# Substitutions in a minibinder against YodB

The target was the HTH-type transcriptional regulator YodB.

Target sequence: MITIKDEEKSVYCESRQKKICPKFEHTFAILGKKWMGLIIEVLLEGPQRFKDIAATIPNVSDRVLVERLKELEQEGLVARTVDPDATMRVAYSLTEKGQALKVVMADVQTWADEWICEE

Starting binder sequence: GLVRELIGAREYREQVRILRQIRAVVERNAGKMSEERVRRMLDLINKQIFILEDLARGESEDEEIDELLVPNYASQLFEEIAESEVAALLFN

Folding the sequences together gives this model.
Amino acid sequence: MITIKDEEKSVYCESRQKKICPKFEHTFAILGKKWMGLIIEVLLEGPQRFKDIAATIPNVSDRVLVERLKELEQEGLVARTVDPDATMRVAYSLTEKGQALKVVMADVQTWADEWICEE
Amino acid sequence: GLVRELIGAREYREQVRILRQIRAVVERNAGKMSEERVRRMLDLINKQIFILEDLARGESEDEEIDELLVPNYASQLFEEIAESEVAALLFN
């Protein structure tokens, strides 16, 4: 009887229980932090120096921007490179994993074009 | 030059000392550069000194973040220097 009741309750609970997919939840734990989507959008244009990212996103502090870039690097979405020649240039770019978000960002833009009013 | 010395410096206090020397060169040669370029250079220098002094005193609230900020500011400073009338003084 436990098996039948558990299976029936399991089927019923699944149909009544709405659970967020853990992968979707993790994705929005990343993209839902302030600045993350904008940083990714900027980097879809190609590799950028820190100062250029900061200039494009005018209300982010340098400390927060470094923190977000570090988090994106830890998630495998962004790569940080340092050119040891001459100026020790620091640049950021999207990884293959990060580039795969291009279609996601395009859909966000399409939705924004339809529903968000410019003021 | 002072830029190469800064790149090679391993200790926070040594980096601060070298940055103070770079600042002195910028200040002595300010008349050879636009006011805006001088302001940008001094801002980048002072930001680095502030962070590095906190690191040297063990007073940094987040050492990992501070250690990422310093190279970003240094890179910007070196680009400003390379494009300026003081490039030969500081790179050589």

All structures and binding effects were computed rather than measured, and may be mistaken.

## Along the binder's fourth helix

The first mutant changed binder Tyr73 to Ser, Ser75 to Phe and Phe78 to Tyr. Tyr73 had hydrogen-bonded to target Asp62, Ser75 had grazed target residues Thr87 through Val90, and Phe78 had rested on target Thr87 and Met88. After these substitutions, predicted affinity was far lower than for the parent, the best design so far. No reliable pose emerged, leaving the cause unresolved.

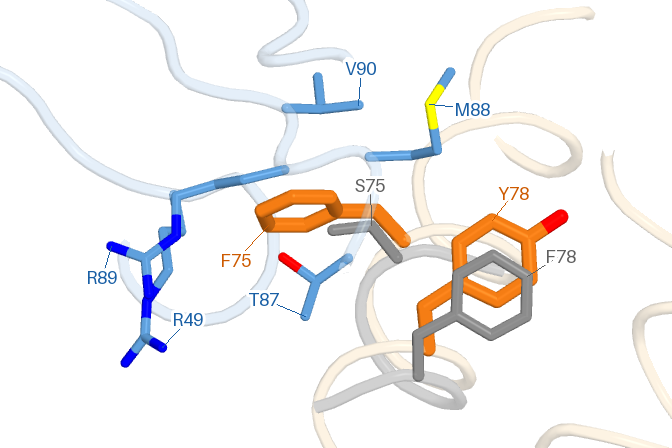
Binder Ser75 to Phe and Phe78 to Tyr, overlaid on the parent's pose near target Thr87, Met88 and Val90, with old side chains gray, new ones orange and target residues blue. Throughout, dashed lines are the polar contacts of just the one model drawn; some don't hold up in repeat predictions, and the text doesn't count them.

Binder Ile7 to Tyr and Phe78 to Leu altered residues that both lay against target Met88. The model indicated impaired binding. Tyr7 still met Met88, but Leu78 only brushed target Thr87, suggesting that leucine covered this surface less well than an aromatic ring.

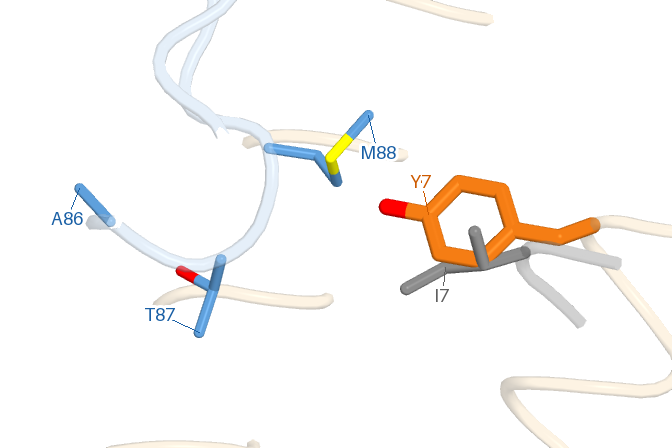
Binder Ile7 to Tyr, beside target Ala86, Thr87 and Met88.

Binder Asp62 to Leu was paired with Leu68 to Phe. The aspartate, in a loop, had skimmed target Arg63, while Leu68 had leaned on target Val66 and Lys70. This mutant was predicted to bind far less readily. Its placement was too uncertain for contacts to explain why.

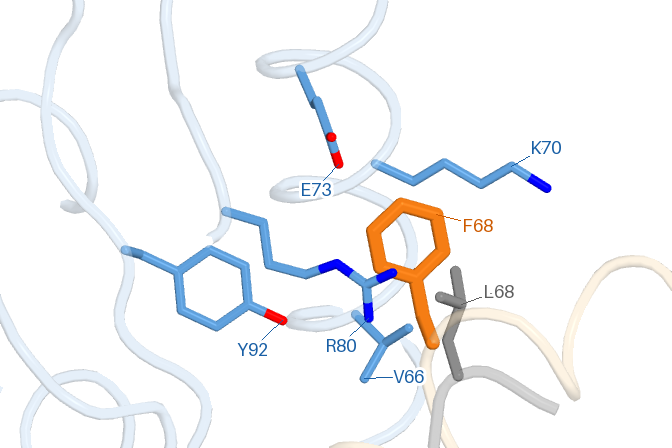
Binder Leu68 to Phe, near target Val66, Lys70 and Tyr92.

The next mutant combined binder Ile65 to Val, Leu69 to Tyr and Phe78 to Ile. On the target, Ile65 had touched Val66 and Glu67, Leu69 had covered Asp62, Arg63 and Val66, and Phe78 had met Thr87 and Met88. Modelled target engagement was greatly reduced. No dependable pose was found, although a shorter side chain at 65 and a bulkier one at 69 could have spoiled the fit between the helices.

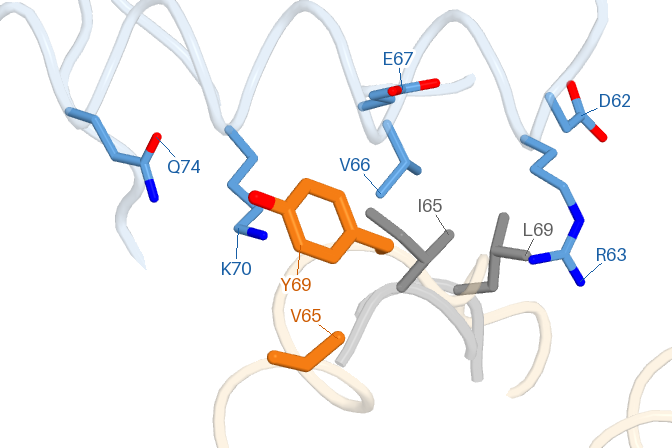
Binder Leu69 to Tyr and Ile65 to Val, overlaid on the parent's pose near target Arg63, Val66 and Glu67.

Binder Glu64 to Asn, Ile65 to Met and Leu69 to Phe replaced the salt-bridge partner of target Lys70 and the same pair around target Val66. The complex was expected to form far less readily, and the starting design remained the parent. The pose was again uncertain, perhaps because position 69 had little room for a ring, though the other substitutions could also have been responsible.

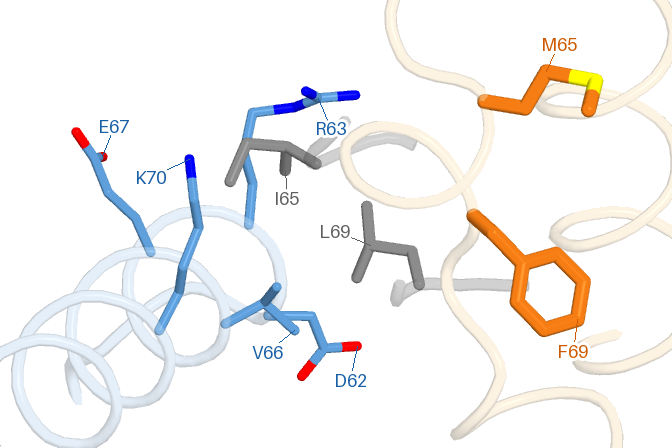
Binder Leu69 to Phe and Ile65 to Met, overlaid on the parent's pose near target Arg63, Val66 and Lys70.

## The target's strands and adjoining loops

Binder Pro71 to Leu came with Phe78 to Tyr and Glu79 to Asp. Pro71 had scarcely reached target Arg80 and Val90, Phe78 had lain on target Thr87 and Met88, and Glu79 had formed salt bridges with target Arg49, Lys51 and Arg89. Predicted affinity was far higher, and this mutant became the parent.

Leu71 now packed against Arg80 and Val90, and binder Ser75 also settled onto Val90. Tyr78 kept the old ring's contacts, while Asp79 bridged to Arg49 and Arg89 but not Lys51. Leucine plausibly added nonpolar contact and steadied the helix, since proline lacks the backbone hydrogen used in helical bonding. Its contribution was not isolated, however.

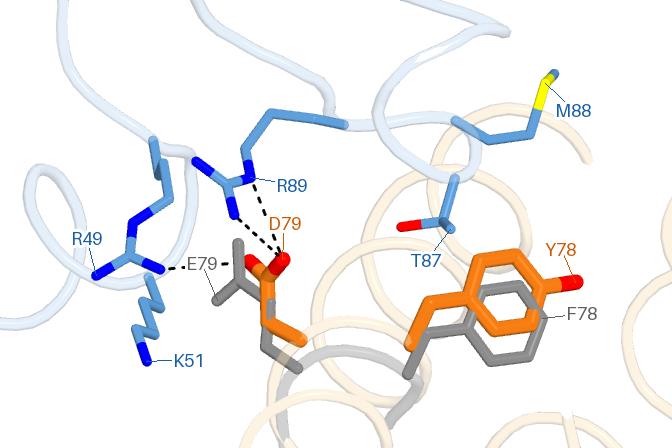
Binder Glu79 to Asp and Phe78 to Tyr, among target Arg49, Lys51, Met88 and Arg89.

On this parent, binder Ile7 to Gly, Asp66 to Glu and Asn72 to Met were combined. Ile7 had touched target Met88, Asp66 had paired with target Arg63, and Asn72 had rested on target Phe50 while hydrogen-bonding to target Tyr92. The model reported impaired binding. Glu66 kept the salt bridge, and Met72 contacted target Phe50, Val90 and Tyr92 without the hydrogen bond. Gly7 hardly reached Met88, which binder Leu6 and Ala74 now touched. The added packing apparently did not make up for what was lost.

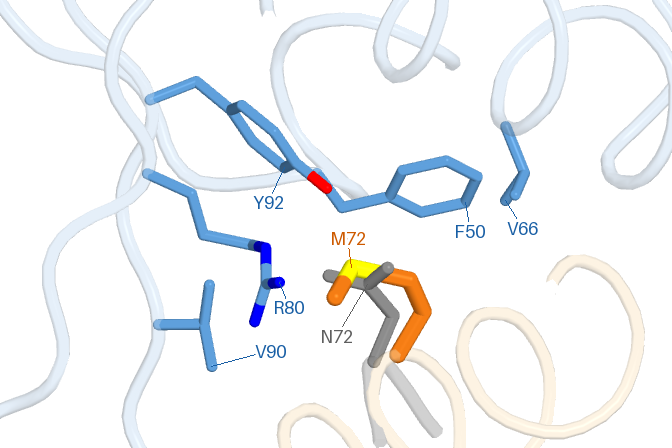
Binder Asn72 to Met, near target Phe50, Val90 and Tyr92.

Another mutant carried binder Asp43 to Ser, Tyr78 to Phe and Asp79 to Ser. Asp43, in the third helix, had made no lasting target contact, Tyr78 had covered target Thr87 and Met88, and Asp79 had paired with target Arg49 and Arg89. The binder was predicted to bind about as before, and the parent was kept. Phe78 preserved the packing and Ser79 hydrogen-bonded to Arg49, suggesting that neither the tyrosine hydroxyl nor these salt bridges were essential.

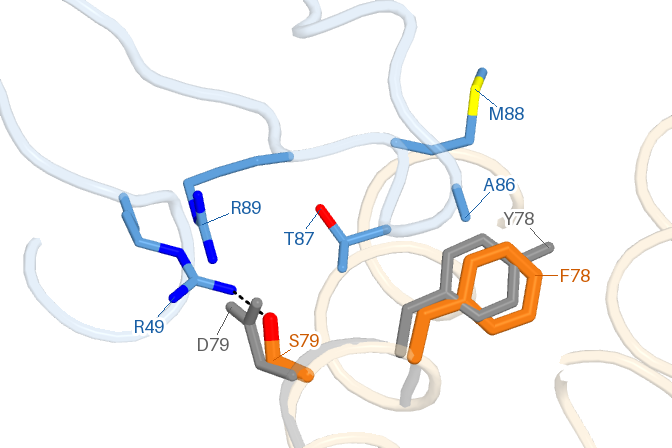
Binder Tyr78 to Phe and Asp79 to Ser, near target Arg49, Thr87, Met88 and Arg89.

Binder Glu64 to Trp and Asp79 to Glu changed the acid paired with target Lys70 and the one paired with target Arg49 and Arg89. Computed engagement was reduced relative to the parent. Glu79 retained its salt bridges, whereas Trp64 lay against Lys70 with no charge to complement it, making position 64 the likelier cause.

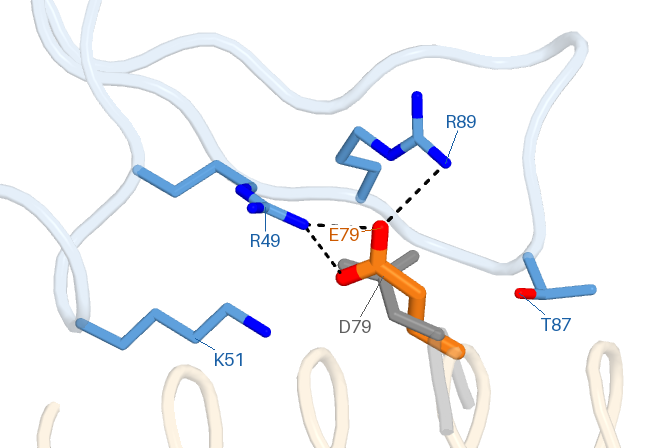
Binder Asp79 to Glu, near target Arg49, Lys51 and Arg89.

Binder Asn72 to Leu and Tyr78 to Trp followed. Asn72 had engaged target Phe50 and Tyr92, and Tyr78 target Thr87 and Met88. The complex was expected to form less readily. Leu72 touched target Phe50 and Val90 but could not hydrogen-bond to Tyr92, and Trp78 kept only Thr87. Binder Ser75 also lost its hydrogen bonds to the target backbone at Met88 and Val90, and binder Leu68 left target Lys70, hinting that the helix had shifted.

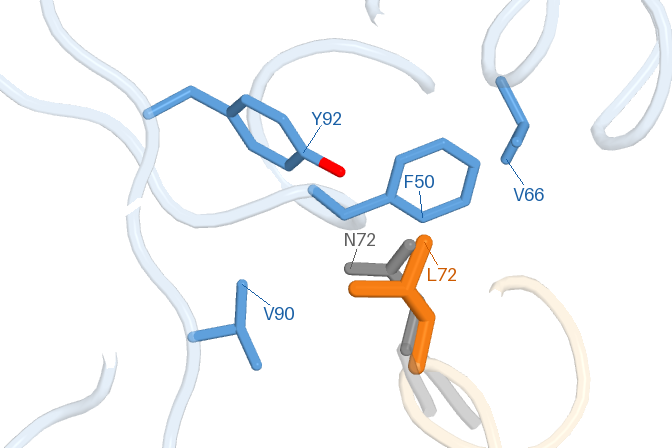
Binder Asn72 to Leu, among target Phe50, Val66, Val90 and Tyr92.

Binder Leu71 to Tyr was joined by Phe91 to Ser in the fifth helix. Leu71 had sat against target Arg80 and Val90, and Phe91 against target Thr87. Predicted affinity was lower. Tyr71 contacted target Met88 instead, Ser91 made no stable contact, and binder Ser75 no longer packed against Val90. Either a poorer fit at 71 or the missing ring at 91 could have been responsible.

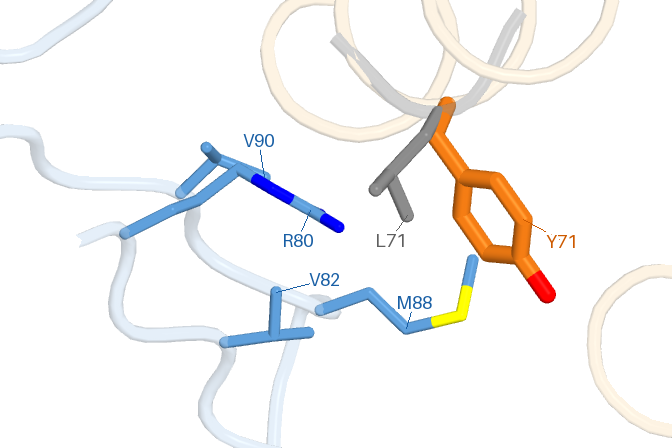
Binder Leu71 to Tyr, near target Arg80, Met88 and Val90.

## The target's charged helical surfaces

The next substitutions were binder Lys47 to Arg, Glu64 to Asp and Leu69 to Gln. Lys47 had grazed target Asp62, Glu64 had both packed and paired with target Lys70, and Leu69 had covered target Asp62, Arg63 and Val66. The model indicated severely impaired binding. Arg47 remained peripheral, and Asp64 kept the salt bridge without the packing. Gln69 still touched Arg63 and Val66, hydrogen-bonding to the arginine, but left Asp62. Burying a polar amide in place of leucine was probably costly, and the shorter acid may have added to the loss.

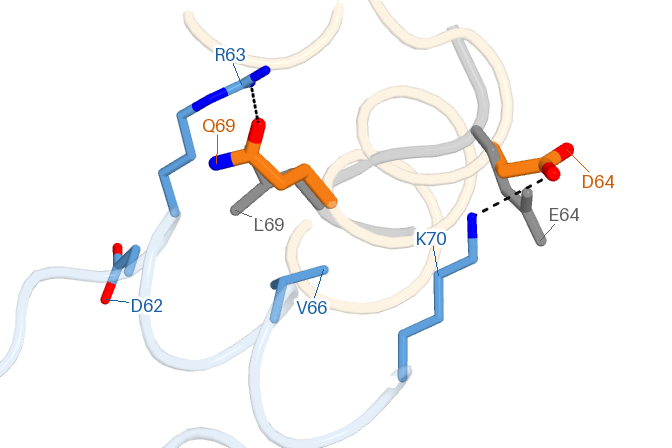
Binder Leu69 to Gln and Glu64 to Asp, facing target Asp62, Arg63, Val66 and Lys70.

Binder Gln76 to Glu and Asp79 to Glu altered a residue lying on target Lys51 and the partner of target Arg49 and Arg89. This mutant was predicted to bind more readily, and both substitutions were carried forward. The contacts were unchanged and did not explain the gain. Glu76 formed no salt bridge, but its added negative charge may have suited this positively charged patch.

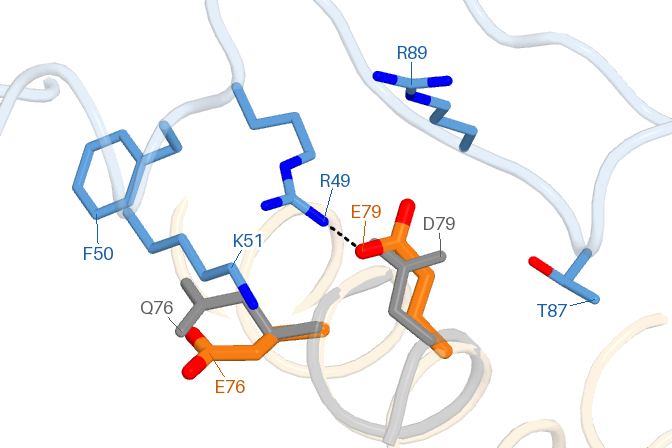
Binder Asp79 to Glu and Gln76 to Glu, near target Arg49, Lys51 and Arg89.

## Around target Arg80 and Met88

Binder Leu68 to Tyr and Asn72 to Ser changed neighbouring helical turns. Leu68 had touched target Val66 and Lys70, while Asn72 had met target Phe50 and Tyr92, hydrogen-bonding to the latter. Modelled engagement fell far below the parent's. Tyr68 kept the old contacts, reached target Arg80 and Tyr92, and hydrogen-bonded to target Glu73. Yet Ser72 retained only Phe50, and binder Leu71 lost Arg80. The larger ring may have gained its contacts at its neighbours' expense, and serine was probably too short to reach Tyr92.

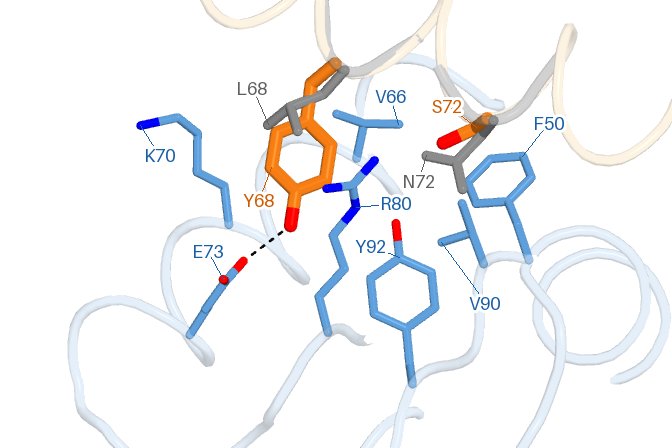
Binder Leu68 to Tyr and Asn72 to Ser, among target Phe50, Glu73, Arg80 and Tyr92.

Binder Leu71 to Arg was combined with Ala74 to Tyr. Leu71 had rested on target Arg80 and Val90, whereas Ala74 had no regular partner. The complex was expected to form far less readily. Arg71 touched target Met88 and Val90 but brought positive charge close to Arg80. Tyr74 also met Met88, which binder Tyr78 lost, while binder Asn72 and Phe91 stopped packing against target Tyr92 and Thr87, respectively. Repulsion and crowding were both plausible causes.

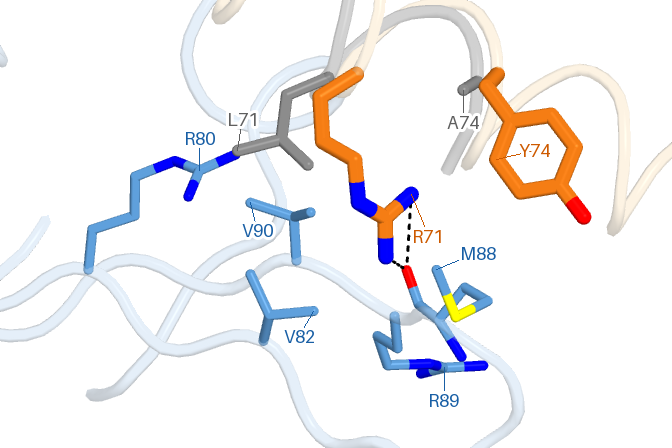
Binder Leu71 to Arg and Ala74 to Tyr, near target Arg80, Met88 and Val90.

A further mutant had binder Ile7 to Tyr, Glu64 to Tyr and Leu68 to Glu. Ile7 had touched target Met88, Glu64 had paired with target Lys70, and Leu68 had covered target Val66 and Lys70. Predicted affinity was far lower. The tyrosines kept their predecessors' packing, but the Lys70 salt bridge disappeared. Glu68 paired with target Arg80 instead of packing, and binder Lys47 paired with target Asp62, while binder Leu71, Asn72 and Phe91 each lost some packing. New salt bridges seemed a poor exchange for nonpolar contact.

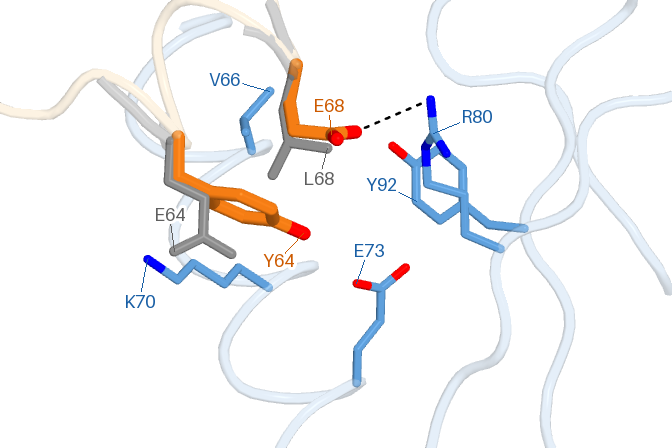
Binder Leu68 to Glu and Glu64 to Tyr, near target Val66, Lys70 and Arg80.

Binder Arg10 to Lys and Tyr78 to Phe changed a loop residue without steady target contact and the ring on target Thr87 and Met88. The model showed essentially unaltered binding, and the parent was retained. Phe78 made the same contacts, and binder Glu79 gained packing against target Arg49. The hydroxyl again appeared dispensable.

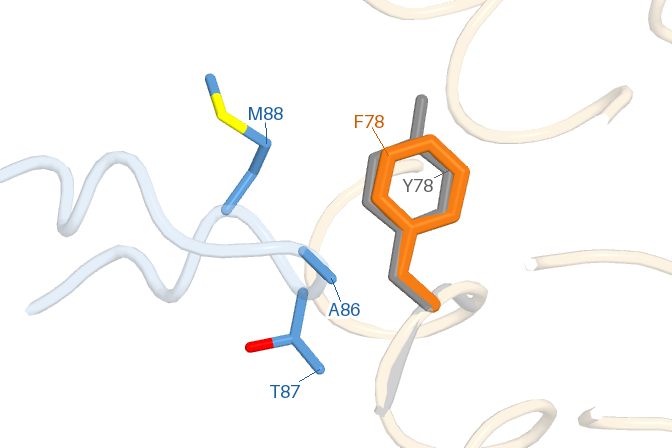
Binder Tyr78 to Phe, beside target Ala86, Thr87 and Met88.

## The whole interface

The best design carried Pro71 to Leu, Gln76 to Glu and Phe78 to Tyr, with position 79 restored to its original Glu. It was predicted to bind far better than the starting design, and its interface was modelled with confidence.

Final binder sequence: GLVRELIGAREYREQVRILRQIRAVVERNAGKMSEERVRRMLDLINKQIFILEDLARGESEDEEIDELLVLNYASELYEEIAESEVAALLFN

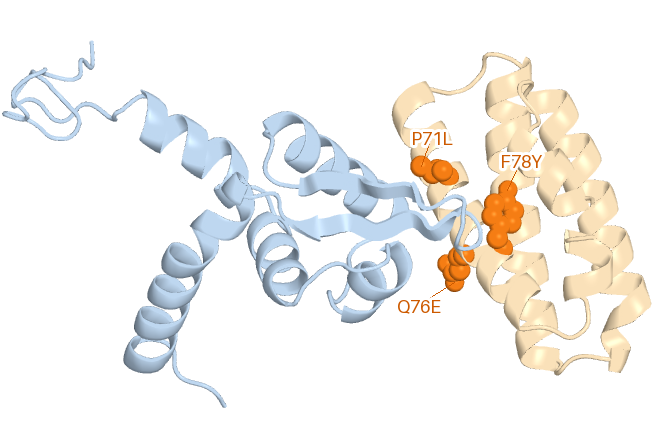
The final complex, with the target pale blue, the binder pale orange and side chains that differ from the start as orange spheres.

The predictions favoured an interface carried by the binder's fourth helix, although every mutant combined substitutions, so preferences at single positions remained inferences. Aliphatic side chains suited its centre: binder Ile65, Leu68 and Leu69 around target Val66, and Leu71 against target Arg80 and Val90. Either Phe or Tyr served at binder position 78 over target Thr87 and Met88, supported by binder Ile7 and Phe91.

The favoured design also kept hydrogen bonds from binder Asn72 to target Tyr92, binder Tyr73 to target Asp62, and binder Ser75 to the target backbone. Acids at binder positions 64, 66, 76 and 79 complemented the target's lysines and arginines, with Glu preferred at 64 and more latitude at 79.

The predictions disfavoured mutants with aromatic or polar replacements for the leucines at binder positions 68, 69 and 71, without Glu64 or Asn72, or with Leu, Ile or Trp at 78. Extra contacts did not improve predicted binding when they came at the cost of the established packing and hydrogen bonds.